The target is a LexA repressor DNA-binding domain-containing protein from a Planctomycetota bacterium.

Target sequence: MARPLKDNQMHTLRFIYDYIKSNDCAPKRKEIAKVFGISLVAVHYRIHYLFDHGYLRESEASQWGRTISLTEKGILACEGDE

Starting antibody Fv, with heavy (HC) and light (LC) chains each numbered sequentially: VH: EVQLQQSGAEVVRSGASVKLSCTASGFTLTDYLIHWVKQRPEKGLEWIGWIDPNGDTYYVPKFQGKATMTADTSSNTAYLQLSSLTSEDTAVYYCNAIGLYYHPDIQYWGQGTLVTVSA VL: DIVMTQSQKFMSTSVGDRVSITCKASQNVDNYLAWYQQKPGQSPKLMIYSASSRYTGVPDRFTGSGSGTDFTLTISNMQSEDLADYFCQQLDVDPLTFGAGTKLELK

Structure prediction before any mutation:
Amino acid sequence: MARPLKDNQMHTLRFIYDYIKSNDCAPKRKEIAKVFGISLVAVHYRIHYLFDHGYLRESEASQWGRTISLTEKGILACEGDE
Amino acid sequence: EVQLQQSGAEVVRSGASVKLSCTASGFTLTDYLIHWVKQRPEKGLEWIGWIDPNGDTYYVPKFQGKATMTADTSSNTAYLQLSSLTSEDTAVYYCNAIGLYYHPDIQYWGQGTLVTVSA
Amino acid sequence: DIVMTQSQKFMSTSVGDRVSITCKASQNVDNYLAWYQQKPGQSPKLMIYSASSRYTGVPDRFTGSGSGTDFTLTISNMQSEDLADYFCQQLDVDPLTFGAGTKLELK
Repeated sequence: MARPLKDNQMHTLRFIYDYIKSNDCAPKRKEIAKVFGISLVAVHYRIHYLFDHGYLRESEASQWGRTISLTEKGILACEGDE
Repeated sequence: EVQLQQSGAEVVRSGASVKLSCTASGFTLTDYLIHWVKQRPEKGLEWIGWIDPNGDTYYVPKFQGKATMTADTSSNTAYLQLSSLTSEDTAVYYCNAIGLYYHPDIQYWGQGTLVTVSA
Repeated sequence: DIVMTQSQKFMSTSVGDRVSITCKASQNVDNYLAWYQQKPGQSPKLMIYSASSRYTGVPDRFTGSGSGTDFTLTISNMQSEDLADYFCQQLDVDPLTFGAGTKLELK
């Protein structure tokens, strides 16, 4: 049984979703850290969970270090939560 | 065979500088955040800061100006330079690699380097 | 800075006992907490990450629990090789601060 995302995981996923929509590129991990006021290690824990559970995937991107994208599951979680 | 190998013990004079090294084998530094940790017997573990694969750094305020972290990806080695040494700097210094990107649950620790500051 | 408090500096124990070591954070750190074991002359060894996940090779008798501000490392059926210093570290906010440690000693 899949468990729902915790608040910090959902907020991270939504930030990435919104960032990509606004900028046509993924945020860097350090940009995520700055926005949430958390350590880079904490960002990596959050995104590790999101990758493991199929919300995020790595893709080729137009800029180095901006390789995060949402899967269909990730997009539906953000759009269904509206 | 995966390890962080740190440079040997140092005995240095007060007021001098020392540069410690931390060489990775079995993995590359490009996927890790390198942390430095100071340990004195009565003071426990003190976190100094981190250096990332691009050379960006973060220092705890008390170590700004005292510590300088660098990395050389071609030699797979991170460095900690300590300047203006005093007796308060006598300690064991550890490097600690924490996985970036997809492996934040992976850590490696160096064996530690003892720095002894003499008057 | 987030202060990590381990209220017991020393704990006396016996082989076979159940030992609980506590760690309290000065603010919510979610589950971004690690426990380390350190023996004399050695570097720290990661035992528990993310508050409750055992690191590779760590025996089942080590259990991490808690979230937010209150965390516990429990060693069931204590063994002589478990005598060591134990430190918590929060990984939520820079600087990544450590607790002062708890040393397990034989009675």

All structures and binding effects described here are computed, and none has been measured.

The first variant combines HC Ile98Val, HC Leu100Ile, LC Ser50Arg and LC Leu91Arg, and computed binding stays about level. In CDR-H3, the shorter HC Val98 loses target Val41, while HC Ile100 trades target Leu40 for His44. LC Arg91 keeps a backbone hydrogen bond to target Ser39 and packing on Val41 but gives up Tyr45, against which LC Arg50 now rests. Gains and losses may cancel, and the starting design remains the parent sequence.

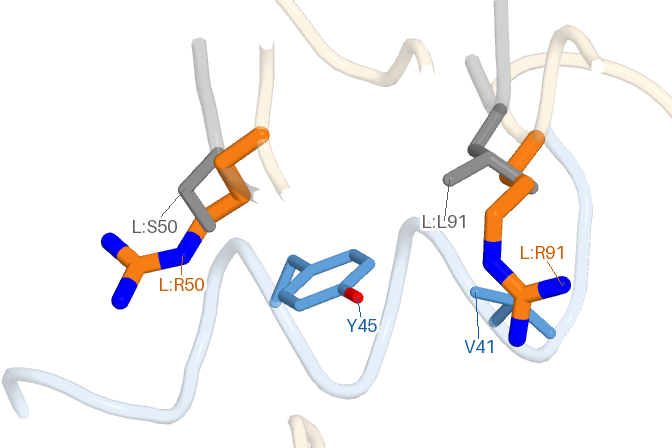
LC Leu91Arg and Ser50Arg beside target Val41 and Tyr45, with old side chains gray, new ones orange and target residues blue. Throughout, dashed lines are the polar contacts of just the one model drawn; the discussion ignores those that don't recur across predictions.

HC Asn54Trp with HC Asp56Tyr, both in CDR-H2, is predicted to diminish binding sharply. In the parent sequence, HC Asn54 grazes target Lys30 and Trp64, and HC Asp56 forms a salt bridge with Lys30. The variant cannot be placed reliably, so its contacts are unknown, but two bulky rings plausibly suit the lysine less well than small polar groups do.

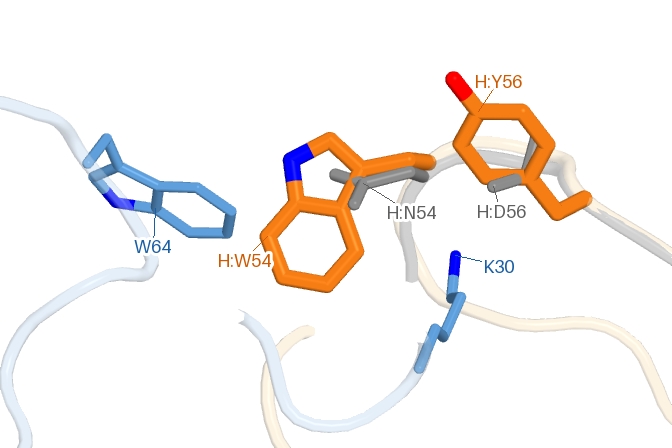
HC Asn54Trp and Asp56Tyr, overlaid on the parent pose, with target Lys30 and Trp64.

Pairing HC Asp52His with LC Leu91Phe is expected to reduce affinity greatly. Histidine removes the other carboxylate that meets target Lys30, and phenylalanine enlarges the CDR-L3 side chain lying against target Val41 and Tyr45. No dependable pose emerges, and either mutation could be responsible.

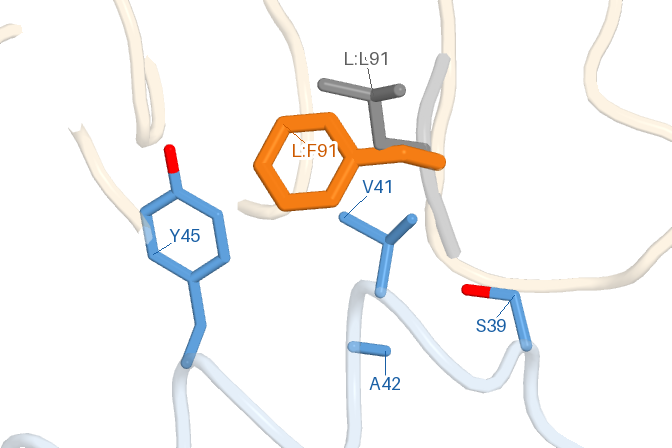
LC Leu91Phe with target Ser39, Val41, Ala42 and Tyr45.

With HC Leu33Gln, HC Leu100Pro, HC Tyr101Phe and LC Asp94Tyr, computed binding goes down. Both original leucines pack on target Leu40, HC Tyr101 contacts target Arg29 and His44, and LC Asp94 rests on target Ser39. The new binding geometry is uncertain, although a polar glutamine and a backbone-restricting proline could weaken the hydrophobic cover over Leu40.

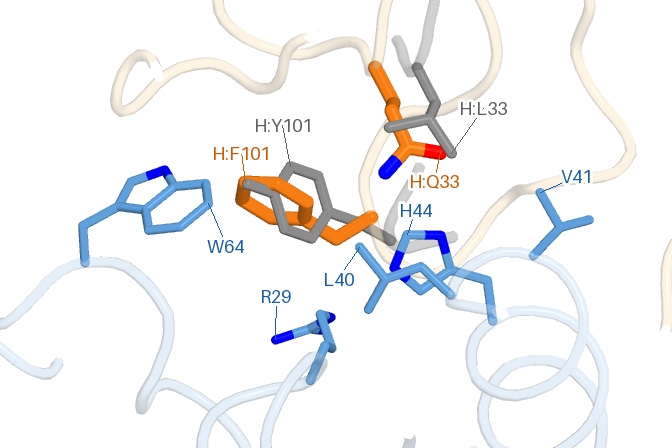
HC Tyr101Phe and Leu33Gln with target Arg29, Leu40, Val41, His44 and Trp64.

HC Asp52Gly, LC Tyr32Gly, LC Tyr49Leu and LC Asp92Asn together leave predicted affinity essentially unchanged. The glycines give up a salt bridge to target Lys30, a hydrogen bond to Asn8 and packing on Ala42 and Tyr45. Framework residue LC Leu49 loses a marginal touch on target Tyr45, while LC Asn92 keeps the backbone-to-backbone bond with Ser39. New packing of HC Ile106 on target Tyr45 and His48 may compensate. The parent sequence is retained.

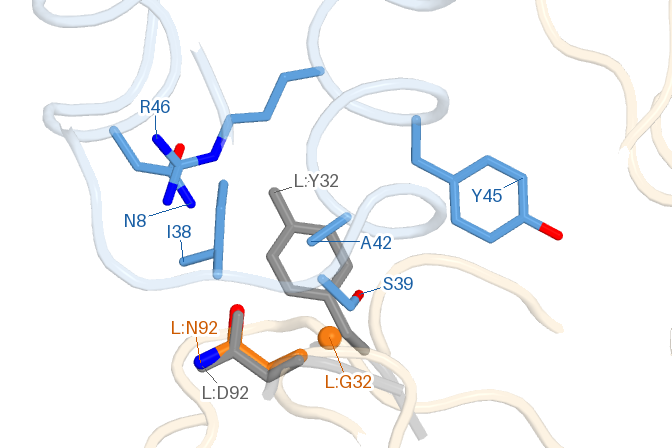
LC Asp92Asn and Tyr32Gly with target Asn8, Ile38, Ser39, Ala42, Tyr45 and Arg46.

A variant carrying HC His103Tyr, HC Ile106Gln, LC Asn31Asp and LC Tyr49Trp outperforms the parent sequence in silico. In CDR-L1, LC Asp31 turns a faint contact with target Lys6 into a salt bridge. HC Tyr103 only brushes target His44 and His48, LC Trp49 brushes Tyr45, and HC position 106 has no lasting contact before or after. The new charge pair is the likeliest explanation, though it is not tested alone. All four mutations enter the parent sequence.

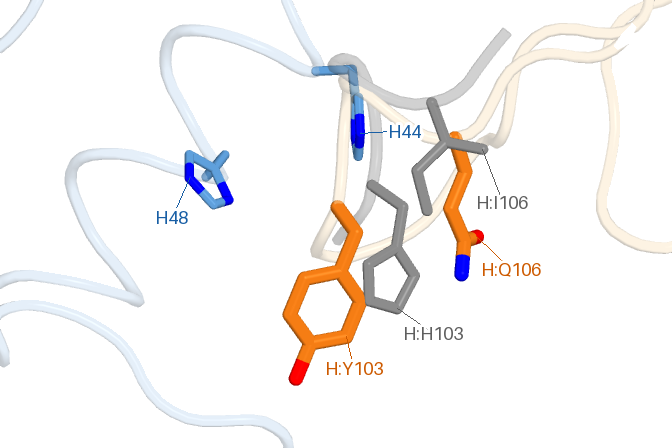
HC His103Tyr and Ile106Gln with target His44 and His48.

Adding HC Leu100Ile and HC Tyr103Asp is predicted to boost binding. HC Leu100 only skims target Arg29 and His44 in this background, whereas Ile100 makes a backbone hydrogen bond to Arg29, perhaps because its branched side chain adjusts the loop. HC Asp103 remains on the fringe of target His44 and His48. Isoleucine also appeared in the neutral first variant, so any benefit from it may depend on context. Both mutations are carried forward.

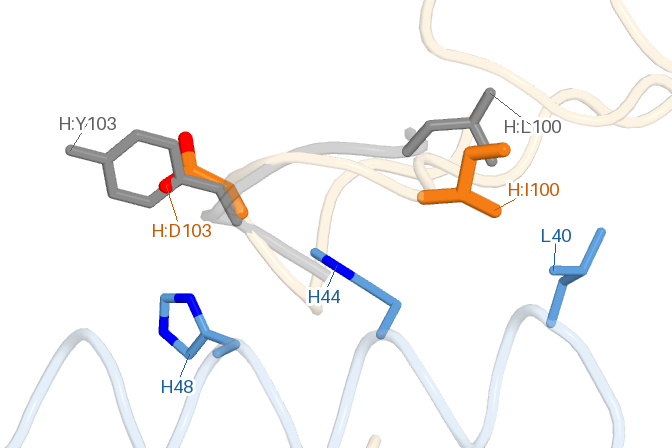
HC Leu100Ile and Tyr103Asp with target Leu40, His44 and His48.

Computed binding goes down steeply with LC Asp30Gly, Ser50Thr, Asp92Asn and Asp94Gly. LC Gly30 loses the hydrogen bond to target Asn8. LC Asn92 keeps only one of two bonds to target Ser39, and LC Gly94 hardly reaches that serine. LC Thr50 gains packing on target Tyr45 as HC Pro104 loses it. Since Asp92Asn was tolerated earlier, the glycines or the combined removal of three negative charges are more likely causes.

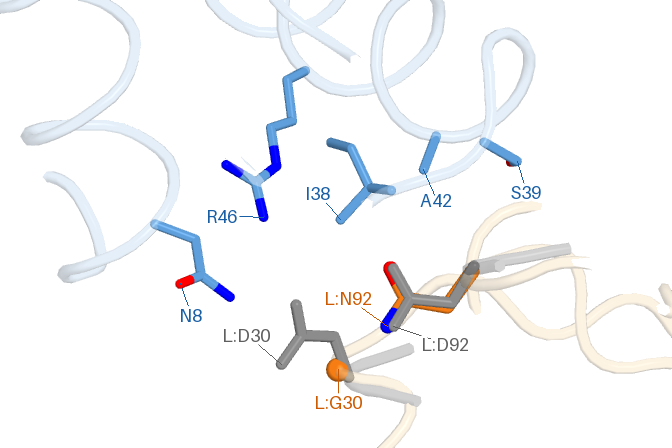
LC Asp92Asn and Asp30Gly with target Asn8, Ile38, Ser39, Ala42 and Arg46.

The combination of HC Asn54Asp and LC Leu91Phe underperforms badly in silico. HC Asp54 gains a salt bridge to target Lys30, but LC Phe91 holds Ser39 and Val41 without leucine's packing on Tyr45. HC Ile98 also leaves target Val41, HC Pro104 leaves Tyr45, and LC Asp92 loses a bond to Ser39. The ring may be displacing its neighbors.

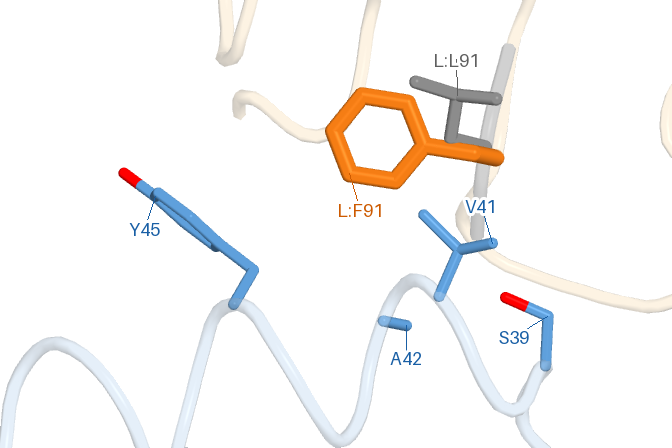
LC Leu91Phe with target Ser39, Val41, Ala42 and Tyr45.

HC Tyr101Trp, Tyr102Ser and Asp103His, joined by LC Leu91Tyr, are expected to reduce affinity substantially. HC Trp101 shifts from target Arg29 to Arg66, Thr67 and Ile68. HC Ser102 loses tyrosine's hydrogen bonds to target His44, His48 and Glu58, and HC His103 just touches His48. LC Tyr91 adds target Ala42 to its contacts, yet HC Ile98 loses Val41 and LC Tyr32 loses Tyr45. Both the altered CDR-H3 and crowding by the ring could contribute.

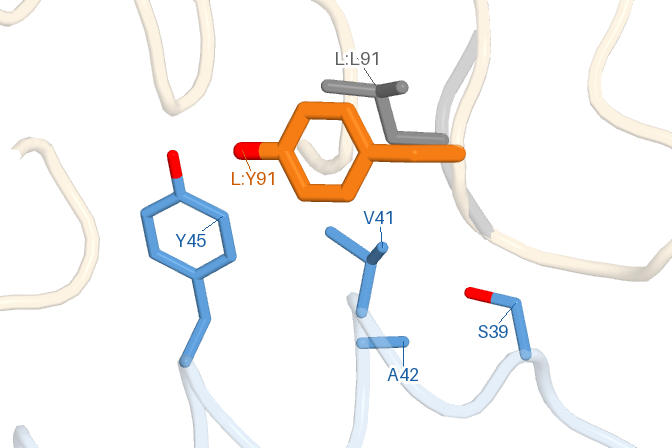
LC Leu91Tyr with target Ser39, Val41, Ala42 and Tyr45.

Introducing HC Asp52Asn, HC Asp56Tyr, HC Tyr102Ile and LC Asp94Asn is predicted to diminish binding severely. The mutations remove both carboxylates paired with target Lys30, replace the tyrosine that bonds to His44, His48 and Glu58, and neutralize a residue beside Ser39. The model settles on no trustworthy pose. Loss of HC Asp52 was tolerated once, so suspicion falls more on Asp56Tyr or on losing both charges together.

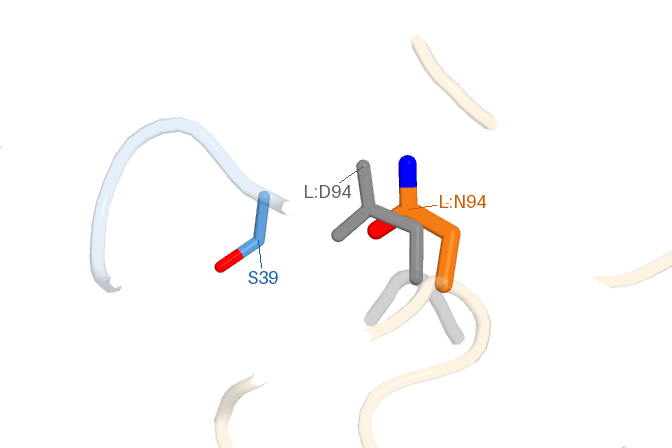
LC Asp94Asn, overlaid on the parent pose, with target Ser39.

HC Pro53Glu in CDR-H2 and LC Ser53Asn in CDR-L2 are together expected to enhance affinity. Neither position touches the target consistently before or after, so contacts do not explain the gain. Altered loop flexibility or extra negative charge in the loop facing target Lys30 are possibilities. This variant becomes the parent sequence.

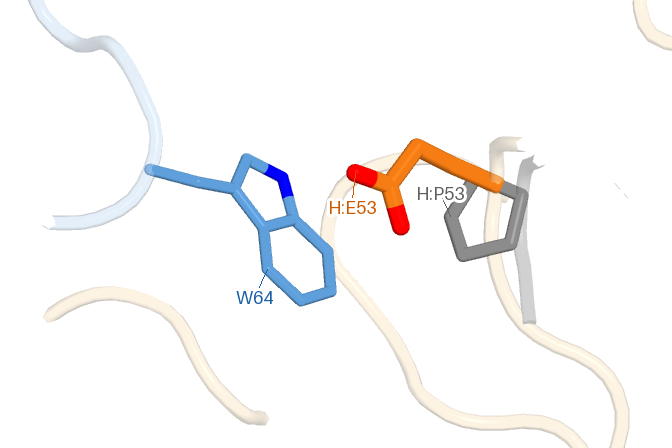
HC Pro53Glu with target Trp64.

When HC Asn54Asp and LC Leu91Phe are applied to this new parent sequence, computed binding goes down. HC Asp54 again pairs with target Lys30, and LC Phe91 now contacts Ser39, Val41, Ala42 and Tyr45. However, LC Tyr32 loses target Tyr45, LC Asp30 loses a salt bridge to Arg46, and HC Pro104 loses His48. The ring's broader packing seems to come at other residues' expense.

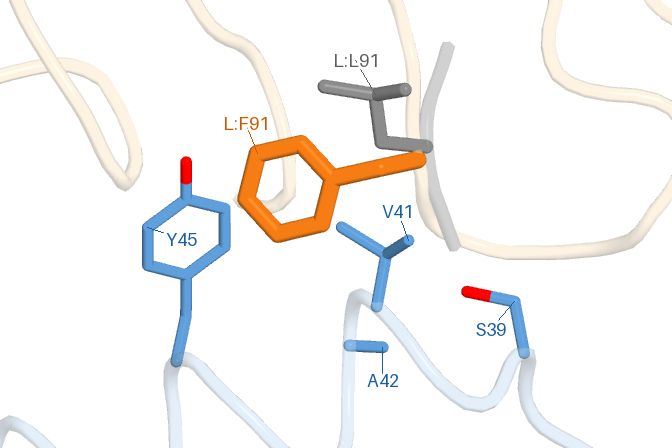
LC Leu91Phe with target Ser39, Val41, Ala42 and Tyr45.

LC Ser52Asp with LC Leu91Phe underperforms the parent sequence in silico. Previously out of contact, LC position 52 gains a salt bridge to target Arg3, and LC Phe91 again adds Ala42. LC Tyr32 loses target Tyr45 once more, and LC Asp92 loses a bond to Ser39. Phenylalanine is never tested alone, but its poor showing with different partners suggests a bad fit.

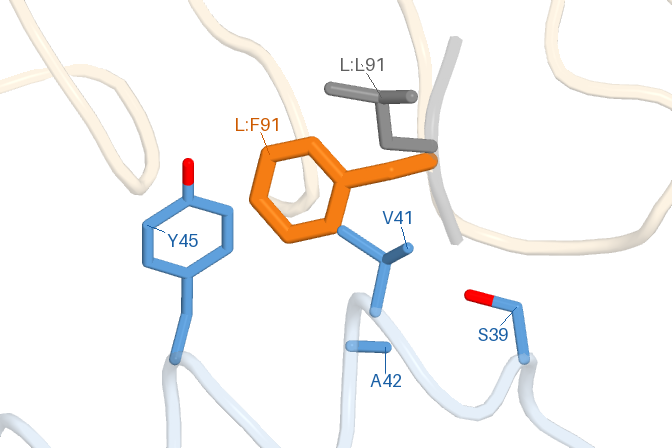
LC Leu91Phe with target Ser39, Val41, Ala42 and Tyr45.

For HC Leu33Met with LC Val93Glu, computed binding goes down markedly. In CDR-H1, methionine packs on target Leu40 as leucine does, and LC Glu93, like valine, only grazes target Gly37 and Ser39. These unchanged contacts leave the drop unexplained, although a third consecutive acid in CDR-L3 might be unfavorable.

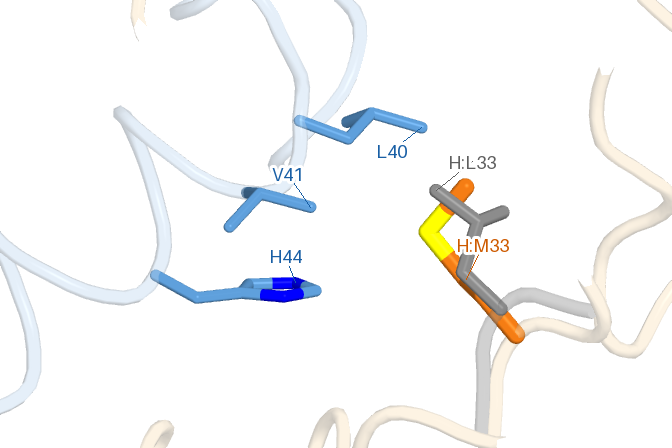
HC Leu33Met with target Leu40, Val41 and His44.

The best design carries HC Pro53Glu, Leu100Ile, His103Asp and Ile106Gln, plus LC Asn31Asp, Tyr49Trp and Ser53Asn. It far outperforms the starting antibody in silico, with moderate confidence in the modelled interface.

Final sequence: VH: EVQLQQSGAEVVRSGASVKLSCTASGFTLTDYLIHWVKQRPEKGLEWIGWIDENGDTYYVPKFQGKATMTADTSSNTAYLQLSSLTSEDTAVYYCNAIGIYYDPDQQYWGQGTLVTVSA VL: DIVMTQSQKFMSTSVGDRVSITCKASQNVDDYLAWYQQKPGQSPKLMIWSASNRYTGVPDRFTGSGSGTDFTLTISNMQSEDLADYFCQQLDVDPLTFGAGTKLELK

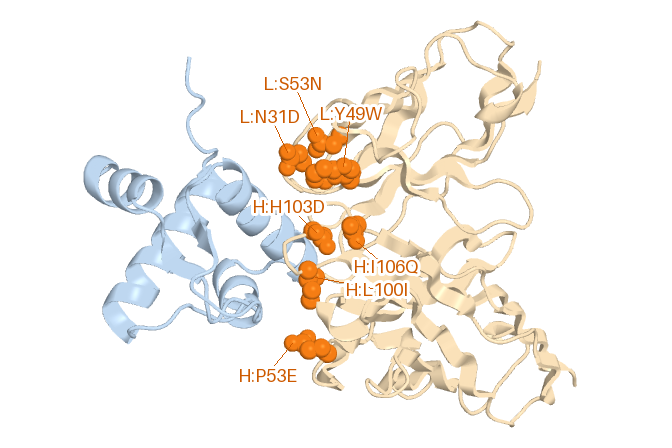
The final complex, with the target pale blue, the antibody pale orange and side chains that differ from the start as orange spheres.

Against this target, the predictions favor a nonpolar center flanked by acidic side chains. HC Leu33 and Trp50 cover target Leu40, while HC Ile98 and LC Leu91 meet Val41. LC Leu91 and Tyr32 share target Tyr45, and HC Pro104 rests on His48. Backbone hydrogen bonds link LC Leu91 and Asp92 to target Ser39, HC Gly99 to His44, and HC Ile100 to Arg29, so loop shape probably matters as well. Around this center, HC Asp52 and Asp56 pair with target Lys30, LC Asp31 with Lys6, and LC Asp30 with Arg46 and Asn8.

The predictions disfavor aromatic rings at LC position 91, although flexible arginine is tolerated in one combination. They also argue against tyrosine at HC position 56, replacing HC Leu33 or Tyr102, and removing several LC aspartates at once. These preferences are inferred from combined mutations. An added salt bridge does not ensure better computed binding, particularly when the packing around target Val41 and Tyr45 is disturbed.